Client: My target is a PadR family transcriptional regulator from Actinomycetes, possibly just one domain of it: MRERTFLILLALTPQARDGSGITRAVRELSGGAVSLRAATLYGELDRLTGCELIEVDREEAWRGRMRRYYRLDYHGAIELDRQSALRRRAAAMGGGAGAAMGGGLGAGGGSLWRILLRGLSH

The starting nanobody, numbered sequentially along its chain, is: QVQLVESGGGLVQAGGSLRLSCAASGFTISGYWAAWYRQAPGKEREWVAAINSDGSRTRYADSVKGRFTISRDNAKNTVYLQMNSLKPEDTAVYYCNVVRISGTGGADNYWGQGTQVTVSA

In silico complex, binder last:
């Protein structure tokens, strides 16, 4: 999973957000290192919606414009938990042999993650 | 003590129905996504169905669409799986899962002990 995709999912953990809200949250989460252009953002949002990692929460008319809000889906929460654990393990392995201790917060059964990944690509 | 306890499993003939329940204690499920998984002997555990925290969205594996219905009653702190038109291939241990994700990407992710469902031909 690309860092920008991980940050988009993470930005949606506290609340549903529209595109501008996601862009702001991703910039804040990355300490300014990741700024998403509109084309890249909406391309990722469409892909993530199609993979059922996120969903449309609502659409609102605002000052004559349509705003679409997205929220994290169940599969998105599970994938985000898996990706967080992988990133912690990778950081720990920089100092030595990695231990697959299940230090992630997700305690799913052994191969469940592979079932959830069938529709996903890095 | 956080606990999920499944019930409602048993032996049923093909074409029959069962309703599984997953009761939570020690916490409230109202902020959690919920799901059902199953594991047949010699196979990997597979996802079956999911429901969001307020019940407004459900998802189903293709193998169970139209036959199974996930629901929740947050006032009773319970998740359900209604299983209709059961087939021998539905024979498995069924597990309840609830998850809530933090702003840092970590999760409260809880599992029940499982309940056996056996569907005879």
């Amino acid at each position: 999973m690309r860092e920008r995709t991980f940050l988009i999912l993470l930005a949606l953990t506290p609340q549903a957000r529209d595109g501008s809200g996601i862009t702001r949250a991703v910039r804040e989460l990355s300490g300014g290192a990741v700024s998403l252009r509109a084309a890249t953002l909406y391309g990722e949002l469409d892909r993530l919606t199609g993979c059922e990692l996120i969903e449309v929460d609502r659409e609102e008319a605002w000052r004559g414009r349509m705003r679409r809000y997205y929220r994290l889906d169940y599969h998105g929460a599970i994938e985000l938990d898996r990706q967080s654990a992988l990133r912690r393990r990778a950081a720990a392995m920089g100092g030595g042999a990695g231990a697959a201790m299940g230090g992630g917060l997700g305690a799913g059964g052994g191969s469940l993650w592979r079932i959830l990944l069938r529709g996903l690509s890095h | 003590q956080v606990q999920l306890v499944e019930s409602g499993g048993g032996l049923v003939q093909a074409g029959g129905s069962l309703r599984l329940s997953c009761a939570a204690s020690g916490f409230t499920i109202s902020g959690y996504w919920a799901a059902w998984y199953r594991q047949a002997p010699g196979k990997e555990r597979e996802w079956v169905a999911a429901i969001n925290s307020d019940g407004s969205r459900t998802r189903y594996a293709d193998s169970v669409k139209g036959r199974f219905t996930i629901s929740r009653d947050n006032a009773k702190n319970t998740v359900y799986l209604q299983m209709n038109s059961l087939k021998p291939e539905d024979t498995a241990v069924y597990y309840c899962n609830v998850v809530r994700i933090s702003g840092t990407g970590g999760a409260d992710n809880y599992w029940g002990q499982g309940t056996q469902v056996t569907v005879s031909a």

Where does it sit?

Consultant: Mainly on the target's helix running from Tyr74 through Ser84. The binder's Trp33, Ala35, Tyr37, Ala50, Asn97 and Val99 surround target Tyr74, while its Arg57 and Arg59 form salt bridges with target Glu55, Glu52 and Asp73. All structures here, and all verdicts on whether a swap helps binding, are computed rather than measured.

Client: What do S102P and T104L do in CDR3?

Consultant: Predicted affinity is essentially unchanged, so the start remains the running best. Both old residues only graze the target. Pro102 makes no lasting contact, while Leu104 packs against target Leu10 and Trp113. The binder shifts and its Gly105 loses a backbone hydrogen bond to target Ser84, perhaps offsetting that gain.

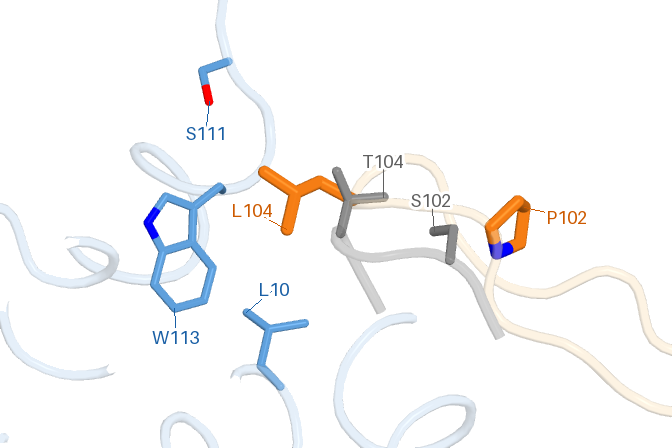
T104L and S102P near target Leu10 and Trp113, with old side chains gray, new ones orange and target residues blue. In every panel, a dashed line is a polar contact in that particular model; only those that persist from model to model count as bonds in the text.

Client: What about V99P with S102R?

Consultant: Predicted affinity falls sharply, and no reliable pose emerges. The binder's Val99 normally rests against target Tyr74 and Ile78. Proline may distort the base of CDR3, though Arg102 could also be responsible.

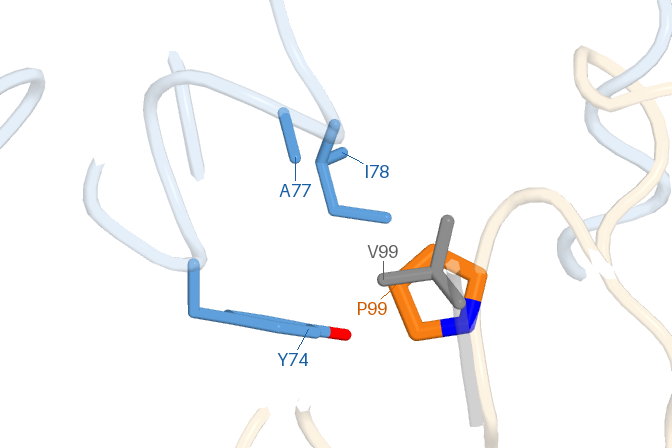
V99P overlaid on the earlier pose, with target Tyr74, Ala77 and Ile78.

Client: And V99F with A35M in CDR1?

Consultant: This candidate badly underperforms in silico and finds no dependable placement. Both original side chains touch target Tyr74, so enlarging them together may crowd its ring.

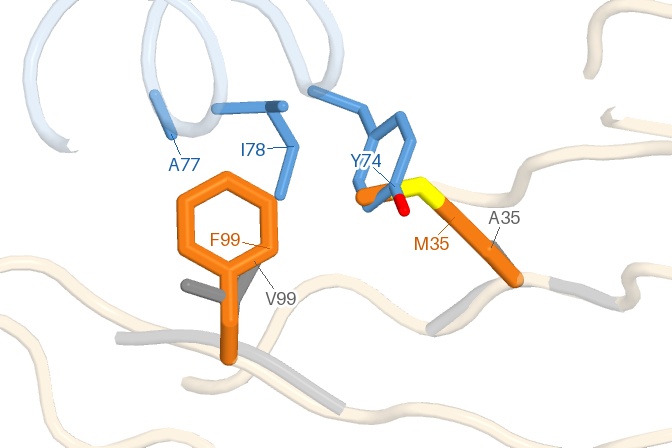
V99F and A35M overlaid on the earlier pose, with target Tyr74 and Ile78.

Client: How does R59H in CDR2 fare with T104R?

Consultant: Predicted affinity is lower. His59 hydrogen-bonds to target Glu52 and Asp73, but arginine's salt bridges are gone, and a mostly neutral ring probably suits these acids less. Arg104 finds no stable partner, and the shifted binder's Ile101 leaves target Leu80 and Asp81.

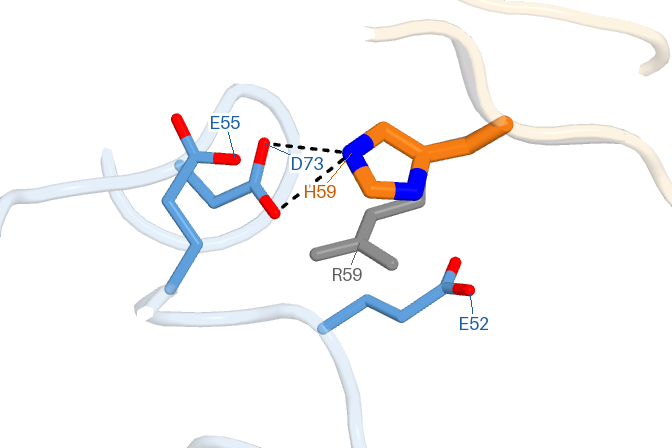
R59H with target Glu52 and Asp73, the old binder overlaid on the new pose.

Client: Suppose CDR2 takes D54T and R59Y?

Consultant: Predicted affinity drops steeply, leaving no trustworthy pose. The binder's Asp54 has no regular target contact to lose, so I suspect the missing positive charge at 59, without being able to isolate it.

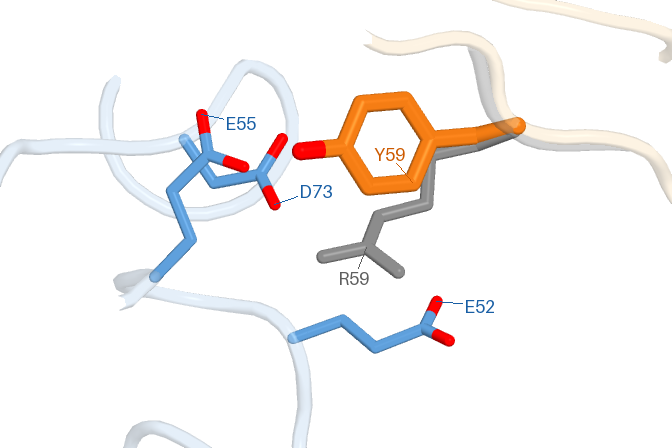
R59Y overlaid on the earlier pose, with target Glu52, Glu55 and Asp73.

Client: What happens with N97I and G105I?

Consultant: Predicted affinity is far lower, and the complex is too uncertain to read. Isoleucine cannot reproduce Asn97's side-chain hydrogen bond to target Tyr74. At 105, it may also restrict the backbone shape that lets glycine bond to target Ser84.

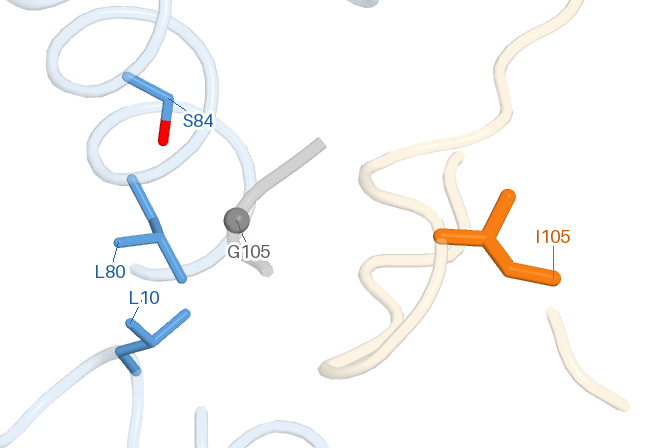
G105I overlaid on the earlier pose, with target Leu10, Leu80 and Ser84.

Client: And A35M paired with V99I?

Consultant: It underperforms heavily in silico, with no credible pose. Isoleucine adds only one carbon, which casts suspicion on Met35, shared with the Phe99 candidate, as too large beside target Tyr74. Neither pairing tests it alone.

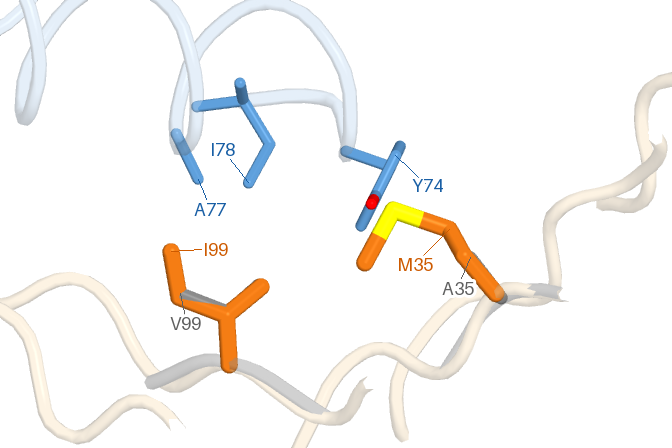
V99I and A35M overlaid on the earlier pose, with target Tyr74 and Ile78.

Client: What do V99L and G106L give?

Consultant: Predicted affinity rises, making this the running best. Leu99 keeps target Tyr74 and Ile78 and adds Ala77, plausibly filling this nonpolar patch better. Leu106 leans on target Arg88, which glycine only brushes. Either could contribute. The binder's Arg57 also gains a hydrogen bond to the backbone of target Asp57, though its Ile101 loses target Thr13 and Ala77.

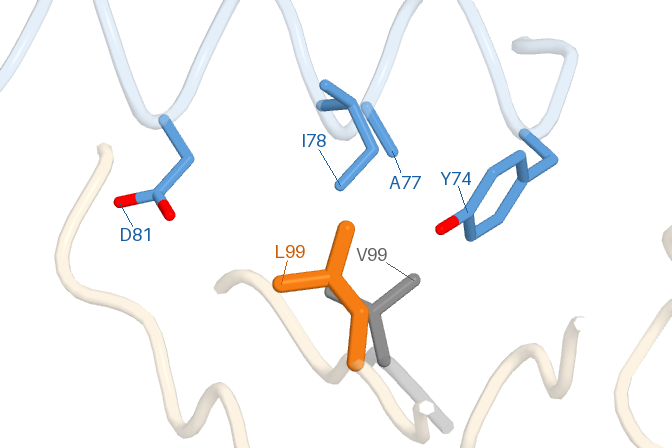
V99L with target Tyr74, Ala77, Ile78 and Asp81.

Client: On that design, what about R59H with G105N?

Consultant: Predicted affinity falls a long way. Arg59's salt bridges to target Glu52, Glu55 and Asp73 give way to a hydrogen bond with Asp73. Asn105 loses glycine's backbone bond, now made to target Arg88. The binder moves, and its Tyr37 stops packing on target Tyr74.

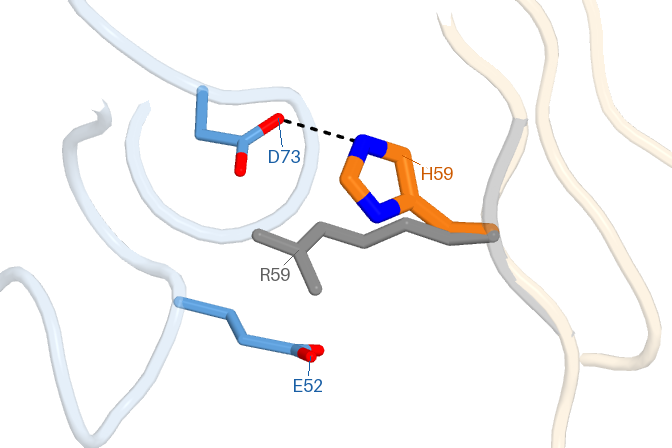
R59H with target Glu52 and Asp73, the old binder overlaid on the new pose.

Client: And G103E with G105P?

Consultant: Predicted affinity is much lower. Glu103 reaches target Pro14, and Pro105 retains the backbone bond to target Arg88. Yet the binder shifts, its Arg57 losing contacts with target Asp57 and Arg71, and its Arg59 no longer packing on target Glu52. Replacing two flexible glycines may strain the loop.

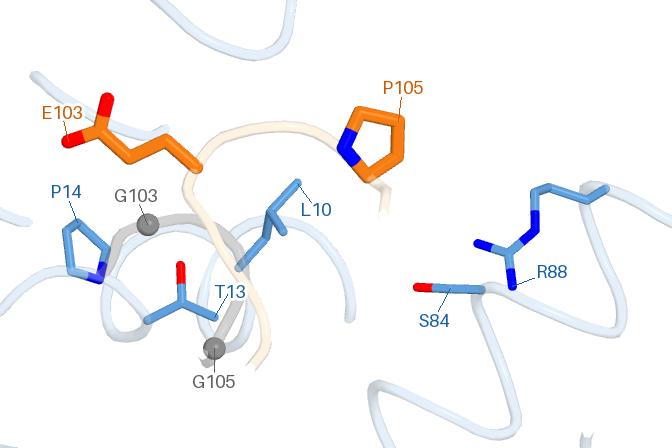
G103E and G105P with target Pro14, Ser84 and Arg88.

Client: How about W33H and N52S, in CDR1 and CDR2?

Consultant: Predicted affinity holds about level, and the running best stands. His33 keeps target Tyr74 and picks up Asp73, but loses tryptophan's reach to Leu72 and Ala77. The binder's Ser52, like the asparagine, hardly meets target Arg71. Its Asp54 and Ser56 gain a salt bridge and a hydrogen bond to that arginine, possibly compensating.

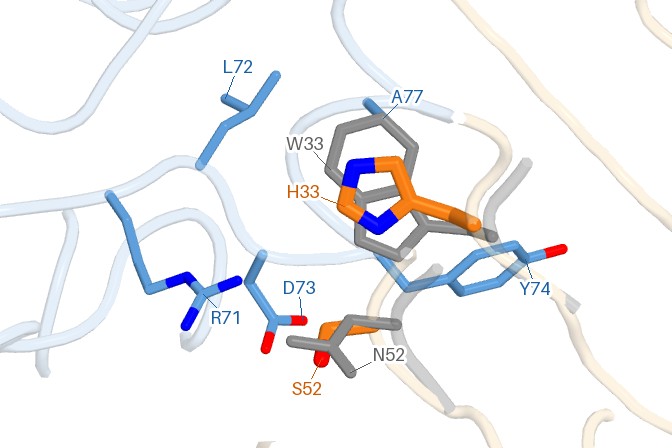
W33H and N52S with target Arg71, Asp73 and Tyr74.

Client: What comes of G103Y and A107G?

Consultant: This candidate outperforms the running best in silico and replaces it. Where glycine only skims the surface, Tyr103 packs against target Leu10, Ala11, Pro14 and Leu29, and hydrogen-bonds to Glu28 and, through backbone, Thr13. A ring with a polar tip suits such a mixed patch. Gly107 gives up most of alanine's contact with target Asp81, but might help the binder settle into its shifted pose.

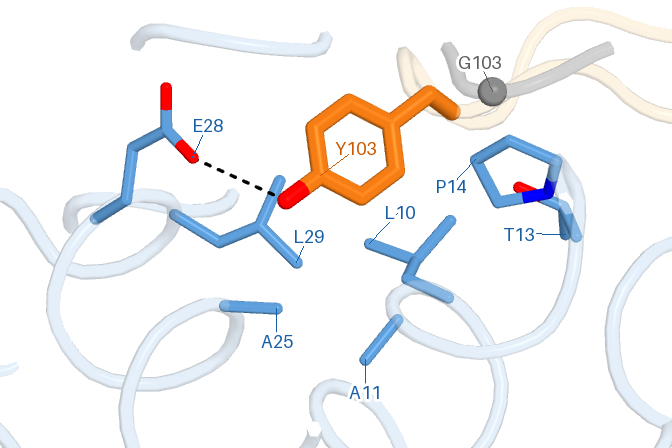
G103Y with target Leu10, Thr13, Pro14, Glu28 and Leu29.

Client: And W33Y with A50S?

Consultant: Predicted affinity is higher, so both swaps join the running best. Tyr33 still packs on target Tyr74 and Ala77, adds Asp73, and hydrogen-bonds to the backbone of Leu72, which tryptophan merely rests against. Ser50 touches target Tyr74 as alanine does. The new bond is a plausible cause, although the binder's Ser56 also gains one to target Arg71.

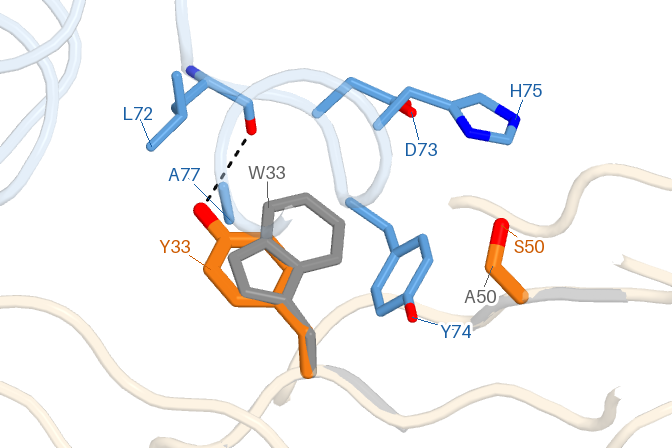
W33Y and A50S with target Leu72, Asp73 and Tyr74, the old binder overlaid on the new pose.

Client: What if CDR3 takes Y103D and L106N?

Consultant: Predicted affinity stays about the same, and neither swap is kept. Asp103 retains target Thr13, Pro14 and Leu29 but loses Leu10, Ala11 and Glu28. Position 106 only grazes target Arg88 with either residue. The contacts don't explain the tie, but it suggests tyrosine is not essential at 103.

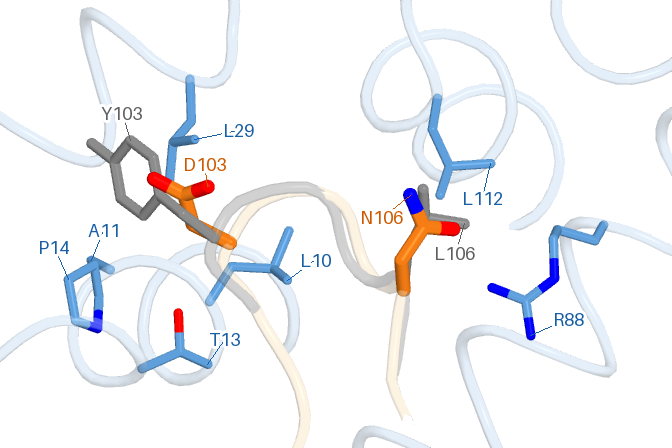
Y103D and L106N with target Thr13, Pro14, Leu29 and Arg88.

Client: How do Y33E and I101N compare?

Consultant: They underperform in silico. Glu33 keeps only target Tyr74, forfeiting the bond to Leu72 and bringing negative charge near Asp73. Asn101 gains a hydrogen bond to the backbone of target Ala77 but loses Asp81, and a polar group may suit neighboring Leu80 less than isoleucine does.

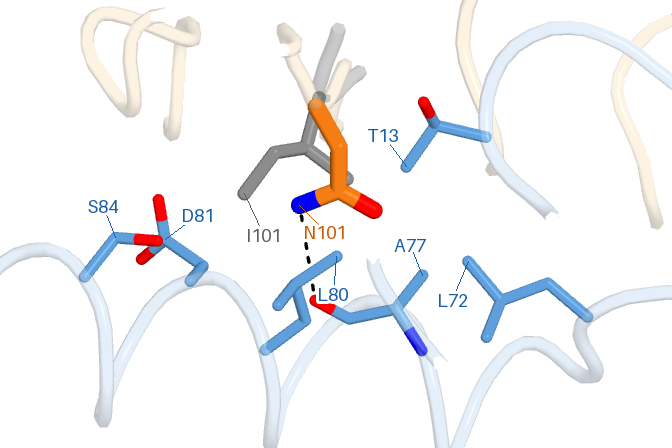
I101N with target Thr13, Ala77, Leu80 and Asp81.

Client: And A35G with G105S?

Consultant: Predicted affinity falls. Without alanine's methyl, Gly35 scarcely reaches target Tyr74, and Ser105 loses glycine's backbone bonds to target Ser84 and Arg88. New polar contacts elsewhere, including binder Tyr103 with target Arg17, apparently fail to compensate.

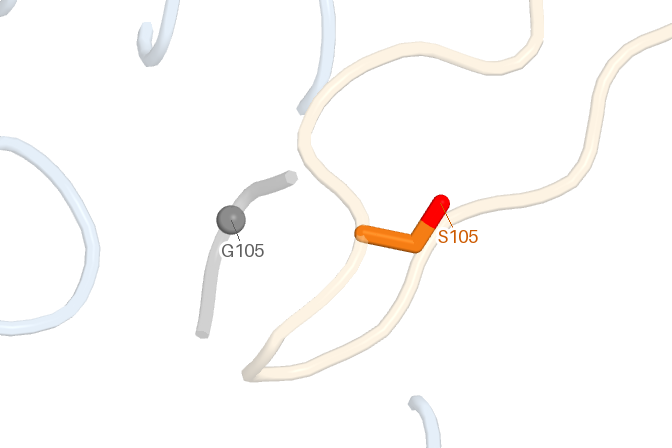
G105S, the old binder overlaid on the new pose, with no target residue close enough to draw.

Client: Which design comes out best?

Consultant: The one carrying W33Y, A50S, V99L, G103Y, G106L and A107G. Its predicted affinity is far higher than the start's, and its interface is modelled with confidence: QVQLVESGGGLVQAGGSLRLSCAASGFTISGYYAAWYRQAPGKEREWVASINSDGSRTRYADSVKGRFTISRDNAKNTVYLQMNSLKPEDTAVYYCNVLRISYTGLGDNYWGQGTQVTVSA

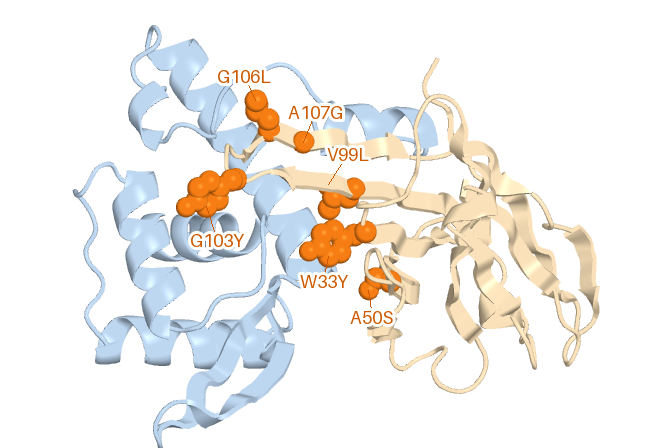
The whole final complex, with the target pale blue, the binder pale orange and side chains differing from the start as orange spheres.

Client: So what does this target want from a binder?

Consultant: The predictions favor a snug enclosure for target Tyr74: on the binder, a ring at 33, preferably tyrosine, small Ala35 and Ser50, Trp47 alongside, and hydrogen bonds from Tyr37 and Asn97. They favor nonpolar Leu99 and Ile101 along the target's Ala77 to Asp81 stretch, and Arg57 and Arg59 facing its acidic Glu52, Glu55 and Asp73. Binder position 103 does well reaching target Pro14 and Leu29, with tyrosine or even aspartate, while Gly105 offers its backbone to target Ser84 and Arg88.

They disfavor replacing the binder's Arg59 or Gly105, methionine or glycine at 35, glutamate at 33, and proline or phenylalanine at 99. Every swap comes paired with another, so each of these preferences is an inference.